A two-helix minibinder against a Pseudomonas DUF4376 protein

A phenylalanine on a loop marked one end of the site on our target, a DUF4376 domain-containing protein from Pseudomonas. The rest was mostly loop too, with several aliphatic and acidic side chains. All structures and effects described here came from computational prediction and may not match real binding.

Target sequence: MDDIYIYQYDGNRVFTSAFKVEDIYGSVPAGTNIAPPELKEGEFAQWDGFEWKKLSSYPVPVLPEPPVPDWTSLIAARRYQTETAGIELQGMQVATDDRSKLLINGAALRASREPGYTLRWKTGDGFIDLSGAQVLAMADAVADHVQRCFDREAELLTAVADGSITAEMLEQGWPQMA

Starting binder: SEEELERLKREVREIFEQISSLEHEASDVYKRKKALEEAGDFGEEYLRLAARLEELMAELERKNAELAEVYRKIRQ

Predicted starting complex, target first:
Amino acid sequence: MDDIYIYQYDGNRVFTSAFKVEDIYGSVPAGTNIAPPELKEGEFAQWDGFEWKKLSSYPVPVLPEPPVPDWTSLIAARRYQTETAGIELQGMQVATDDRSKLLINGAALRASREPGYTLRWKTGDGFIDLSGAQVLAMADAVADHVQRCFDREAELLTAVADGSITAEMLEQGWPQMA
Amino acid sequence: SEEELERLKREVREIFEQISSLEHEASDVYKRKKALEEAGDFGEEYLRLAARLEELMAELERKNAELAEVYRKIRQ
């Protein structure tokens, strides 16, 4: 029987280390059972909820130099960064990466159809039980967060179109992250 | 007891085997679904993959809940 590994990632979902399942005690680190690709020196792997994406640098915003900024691409990257950074809901940290959004929406669909539905939800400190109402509130909060991110993106794209866009504007006006 | 702890650890491994299988299938289905999206193909195969992905995520939710319960027992 082959060994099973957890491939752990950090707060930016970049691969850090692998652990055998047998070596995990108490709580499960953030990670996946899917192995990252082979990485050369200087390469990184970032988890998107379903697969690893290989990167040539640690994922921080890197502007193309010396050409004129591609504002549309920079704005979309900044929106996605905020969109997926997580939120705080009544003291609870809620992940908003693409996989988490899918899981939350699936749970909300069930909660909307099944009286008495409850969900055991993984947090940084372990698992908690959520009522159907709490699941719906969580899905609403995530949807509101995503909408606010896209609303800000639309505002910045208007500024691109009318020529008023600045680098400072790219760092302002986003919904507060968790 | 030490014997009970070893039983719980074996249960963890079994659940992780199931989770690993589900994650690998979900990744494959996701990649195939994305390829169809990039090709603009939203036909029957796309809908089948989308439905399968939702099923896999629901199964993963259930298995993660089982795993959480076993870890709760280990921490006691």

The binder's first helix ran from the target's N-terminal residues to that phenylalanine, F50, while its second helix met target V28 and F50. Each variant was compared with the parent sequence, meaning the best design up to that point. Substitutions always refer to the binder.

The first variant combined K9M and R13W. K9 had rested against target Y25, while R13 touched target M1, hydrogen-bonded to the D2 backbone and formed a salt bridge with E22. The pair was predicted to diminish binding sharply and was dropped. No reliable complex emerged, perhaps because tryptophan could not replace arginine's charge pairing.

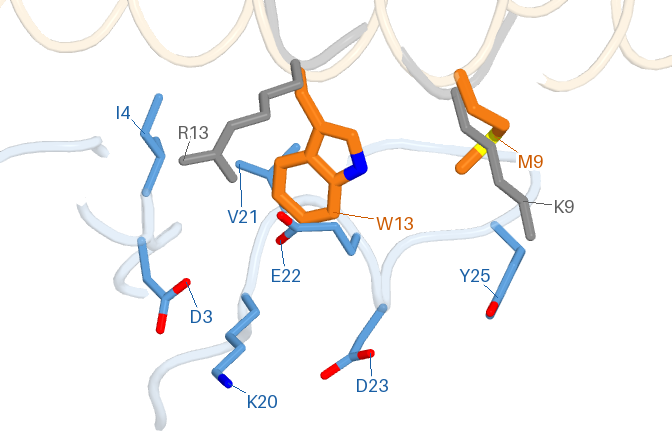
R13W and K9M overlaid on the parent's pose near target E22 and Y25, with old side chains gray, new ones orange and target residues blue. Each close-up shows one of several predicted models, with close polar atoms joined by dashes; a bond that most other predictions lack is treated as absent in the text.

L67W and E69R replaced a leucine touching target V28 and a glutamate without a lasting contact. Predicted affinity was far lower, so the parent stayed. The binder's placement became uncertain; tryptophan may have been too bulky beside V28.

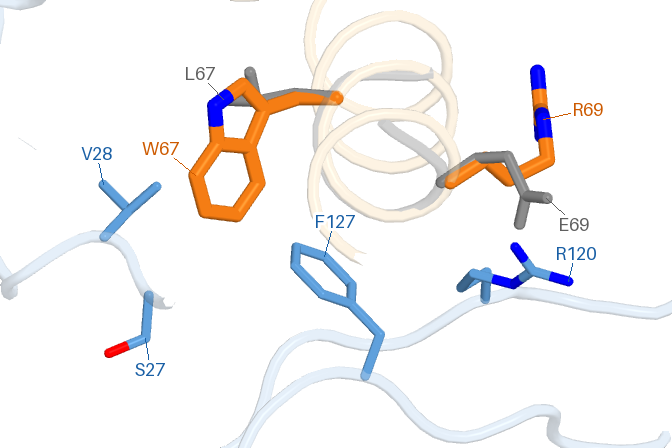
L67W and E69R overlaid on the parent's pose, with target S27, V28, R120 and F127.

Next came F16Y and L47Q. F16 had lain against target I6, V21 and V28, whereas L47 had no consistent partner. This variant was predicted to bind better and became the parent sequence. Y16 kept I6 and V21, Q47 stayed off the target, and binder K9 lost target Y25. Tyrosine preserved an aromatic ring for this hydrophobic patch, but the contacts did not explain the improvement.

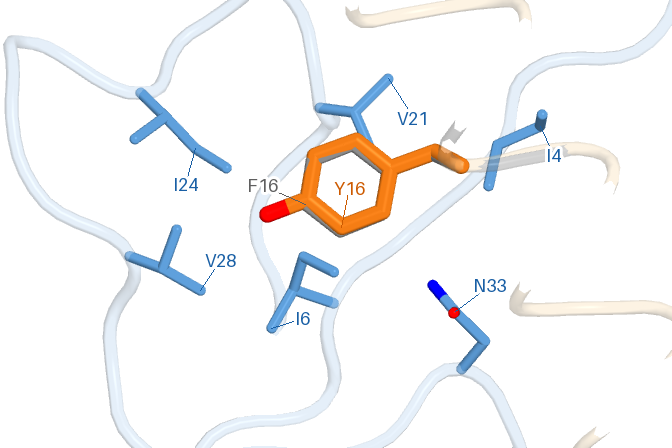
F16Y among target I6, V21, I24 and V28.

S21P changed a serine with no regular target contact, and Y71F a ring lying on target I24, G26 and V28. The result was a predicted gain, and both were carried forward. F71 touched target I24, S27 and V28, while P21 made no steady contact. A ring without a hydroxyl may have suited this largely nonpolar spot, though the proline could also have mattered by altering the first helix.

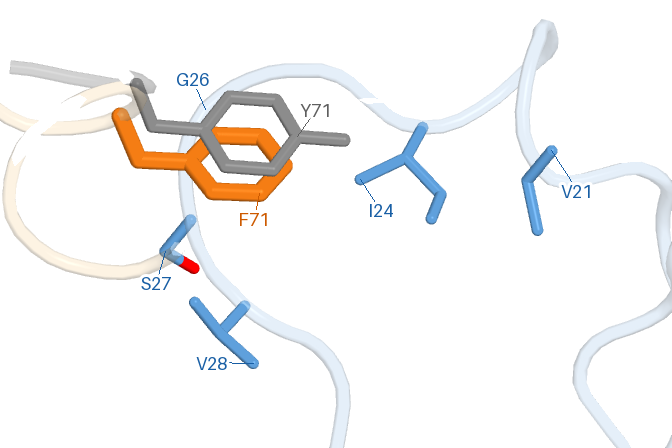
Y71F beside target I24, G26, S27 and V28.

R13E was then paired with Y16F. By now R13 also touched target I4, and Y16 reached I24 as well as I6 and V21. The combination was computed to be unfavorable and was set aside. F16 retained all three partners, but E13 put a negative charge near target E22, so repulsion in place of a salt bridge was a likely cause. Binder E37 also came near another acid, target D70.

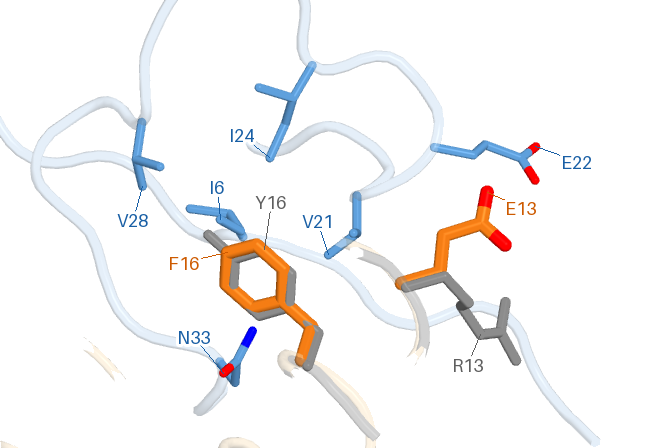
Y16F and R13E near target I6, V21, E22 and I24, with the parent overlaid on the new pose.

E23D and Y30I altered the middle and far end of the site. E23 had hydrogen-bonded to target T32 and the N33 backbone, and Y30 had leaned on target F50 and E51. A large predicted loss ruled the pair out, and the model found no dependable arrangement. Aspartate may have been too short for those bonds, and isoleucine lacked a ring to cover F50.

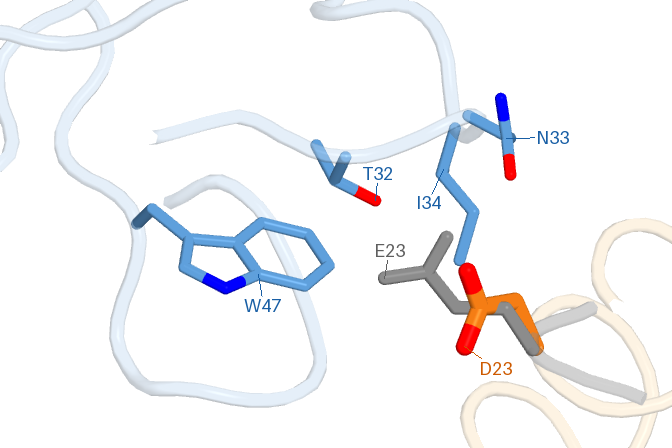
E23D beside target T32, N33 and I34.

In the E17F and H24L variant, the original residues had touched target I4 and target N33 and I34, respectively. It was predicted to bind much worse and was discarded. F17 still met I4, but L24 kept only I34, and binder R13 lost I4 and its bond to D2. The greasier side chains seemingly disturbed the contacts around them.

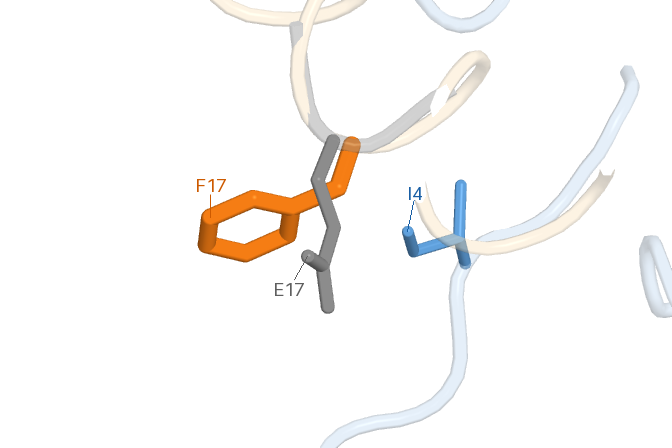
E17F next to target I4, with the parent overlaid on the new pose.

E4R and N64Y changed two residues that had no persistent contact with the target. Together they were predicted to boost binding, giving a new parent sequence. R4 remained uninvolved, while Y64 reached target V28, although binder E23 no longer touched I34 and binder R75 no longer nestled against G26. Extra cover for the valine was a plausible reason, but added positive charge could also have helped against this acidic target.

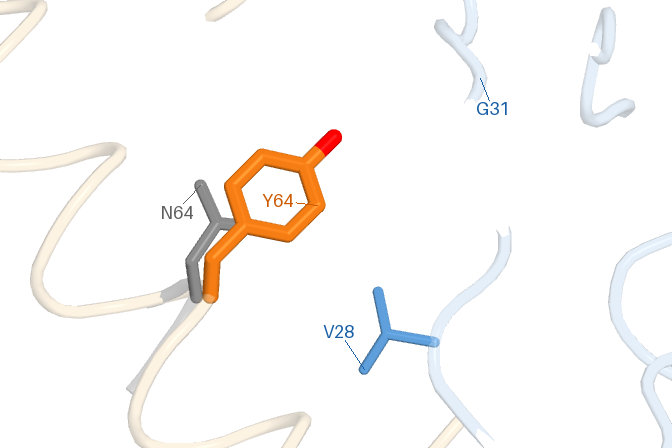
N64Y with target V28 and G31.

Y16F returned, this time with I19W. Y16 had sat on target I6, V21 and I24, and I19 had only grazed target N33. Predicted affinity was lower, and the parent was retained. F16 added target I4 and W19 still only brushed N33, so the contacts offered no clear explanation. Both reversions to phenylalanine hinted at a preference for tyrosine, but neither tested it alone.

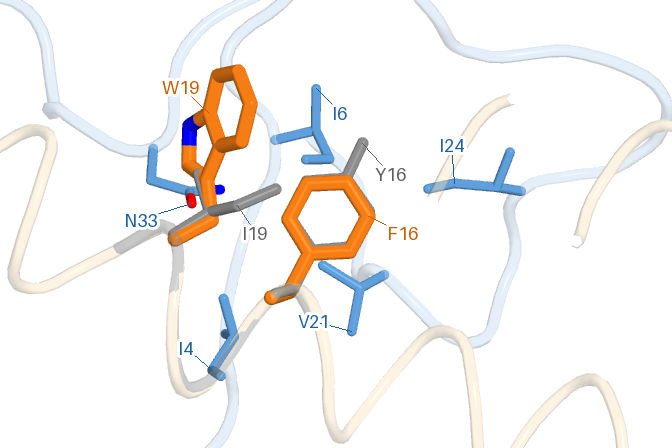
Y16F and I19W near target I4, I6, V21 and N33, with the parent overlaid on the new pose.

R13L and F71N replaced the arginine paired with target E22 and the ring spanning target I24, G26, S27 and V28. This was computed to be highly unfavorable and was not kept. L13 touched only target V21, N71 hardly reached the loop, and binder Y64 lost V28. Giving up a salt bridge and a broad nonpolar contact together probably accounted for it.

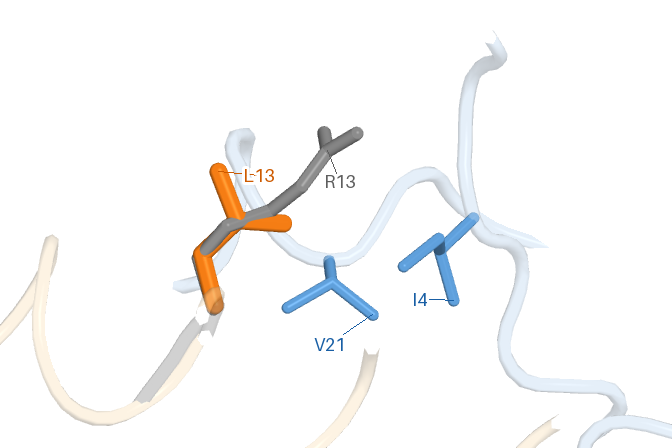
R13L near target I4 and V21, with the parent overlaid on the new pose.

L67Q and F71K changed two residues that both contacted target V28. The predicted loss was large, leaving the parent in place. Q67 drew away, K71 held only V28, and binder Y64 and R75 lost their respective contacts with V28 and the G26 backbone. Polar side chains appeared to be poor cover for this loop.

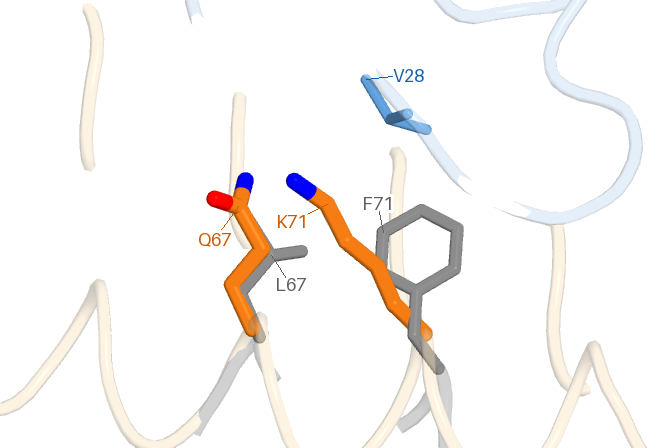
F71K and L67Q around target V28.

S27T altered the serine bonded to the backbone of target F50, while F71G removed the ring from the V28 loop. The variant was predicted to bind far worse and was rejected. T27 kept the hydrogen bond, but G71 scarcely met the target and binder Y64 again lost V28. The missing ring was therefore the likelier cause.

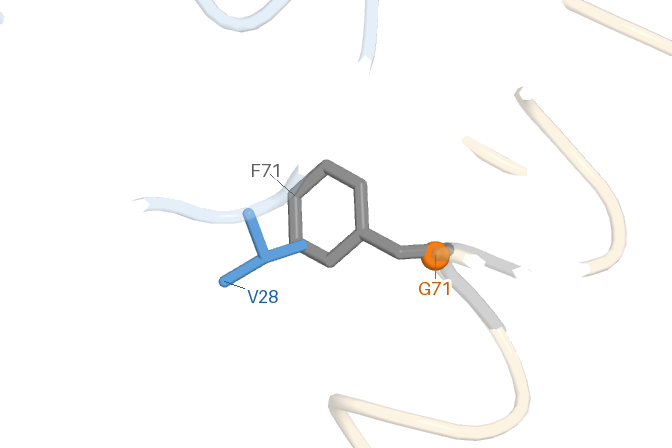
F71G near target V28.

With E17A and E23L, the glutamates in question had touched target I4 and bonded to target T32 and N33, respectively. Predicted affinity was much lower, so neither was adopted. No trustworthy complex formed, possibly because leucine's side chain cannot make hydrogen bonds.

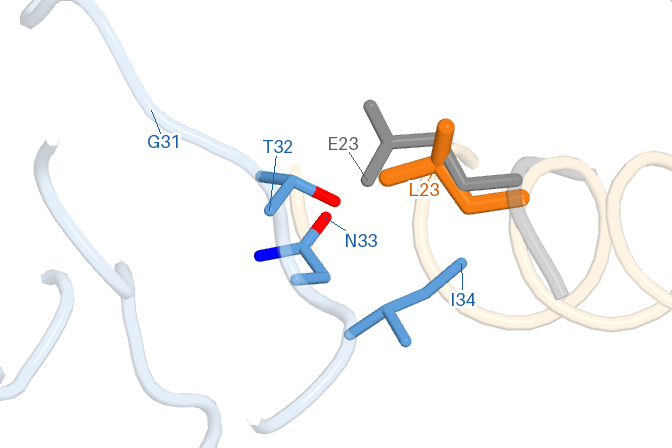
E23L overlaid on the parent's pose, beside target T32, N33 and I34.

H24V and A26Y replaced the histidine against target N33 and I34 and an alanine just skimming target F50. They were predicted to diminish binding greatly and were abandoned. The binding position was unresolved; valine may have been too short, or tyrosine too large.

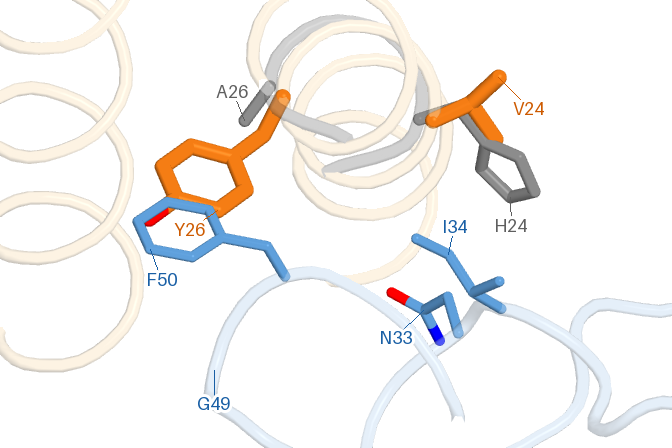
H24V and A26Y overlaid on the parent's pose, with target N33, I34 and F50.

H24T and S27R changed that same histidine and the serine bonded to target F50. A steep predicted loss left the parent unchanged, and the binder again could not be placed with confidence. Threonine may have fallen short of N33 and I34, while arginine may have crowded the F50 backbone.

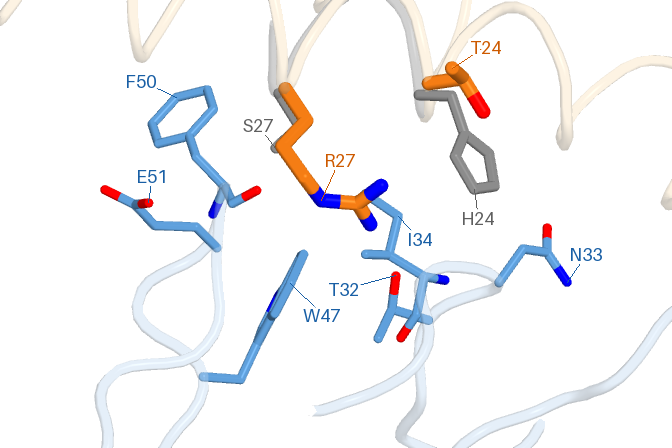
S27R and H24T overlaid on the parent's pose, with target N33, I34, F50 and E51.

The best design was thus the parent that arose with E4R and N64Y, which also carried F16Y, L47Q, S21P and Y71F. It had a confidently modelled interface and was predicted to bind far better than the starting binder.

Final binder: SEERLERLKREVREIYEQISPLEHEASDVYKRKKALEEAGDFGEEYQRLAARLEELMAELERKYAELAEVFRKIRQ

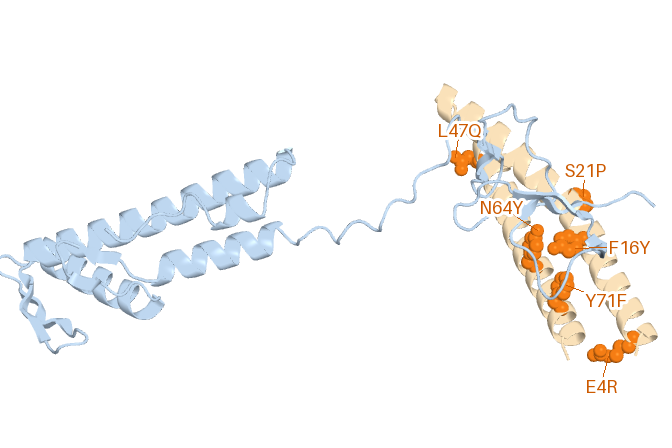
The final complex, with the target pale blue, the binder pale orange and side chains that differ from the start as orange spheres.

So what did this target want? Because substitutions came in pairs, each preference remained an inference. Along the first helix, the predictions favored binder R13 for target E22 and D2, tyrosine at 16 over target I6, V21 and I24, a full-length glutamate at 23 for target T32 and N33, and histidine at 24 against N33 and I34. At target F50, they favored a small hydroxyl side chain at binder position 27 for the backbone, with binder Y30, L53 and M57 around the residue. On the second helix, they favored Y64, L67 and F71 as largely nonpolar cover for target V28 and its loop. They argued against negative charge near target E22, polar residues or glycine at binder position 71, much greater bulk at 27 or 67, and trading the polar contacts at 13, 23 and 24 for hydrophobic ones.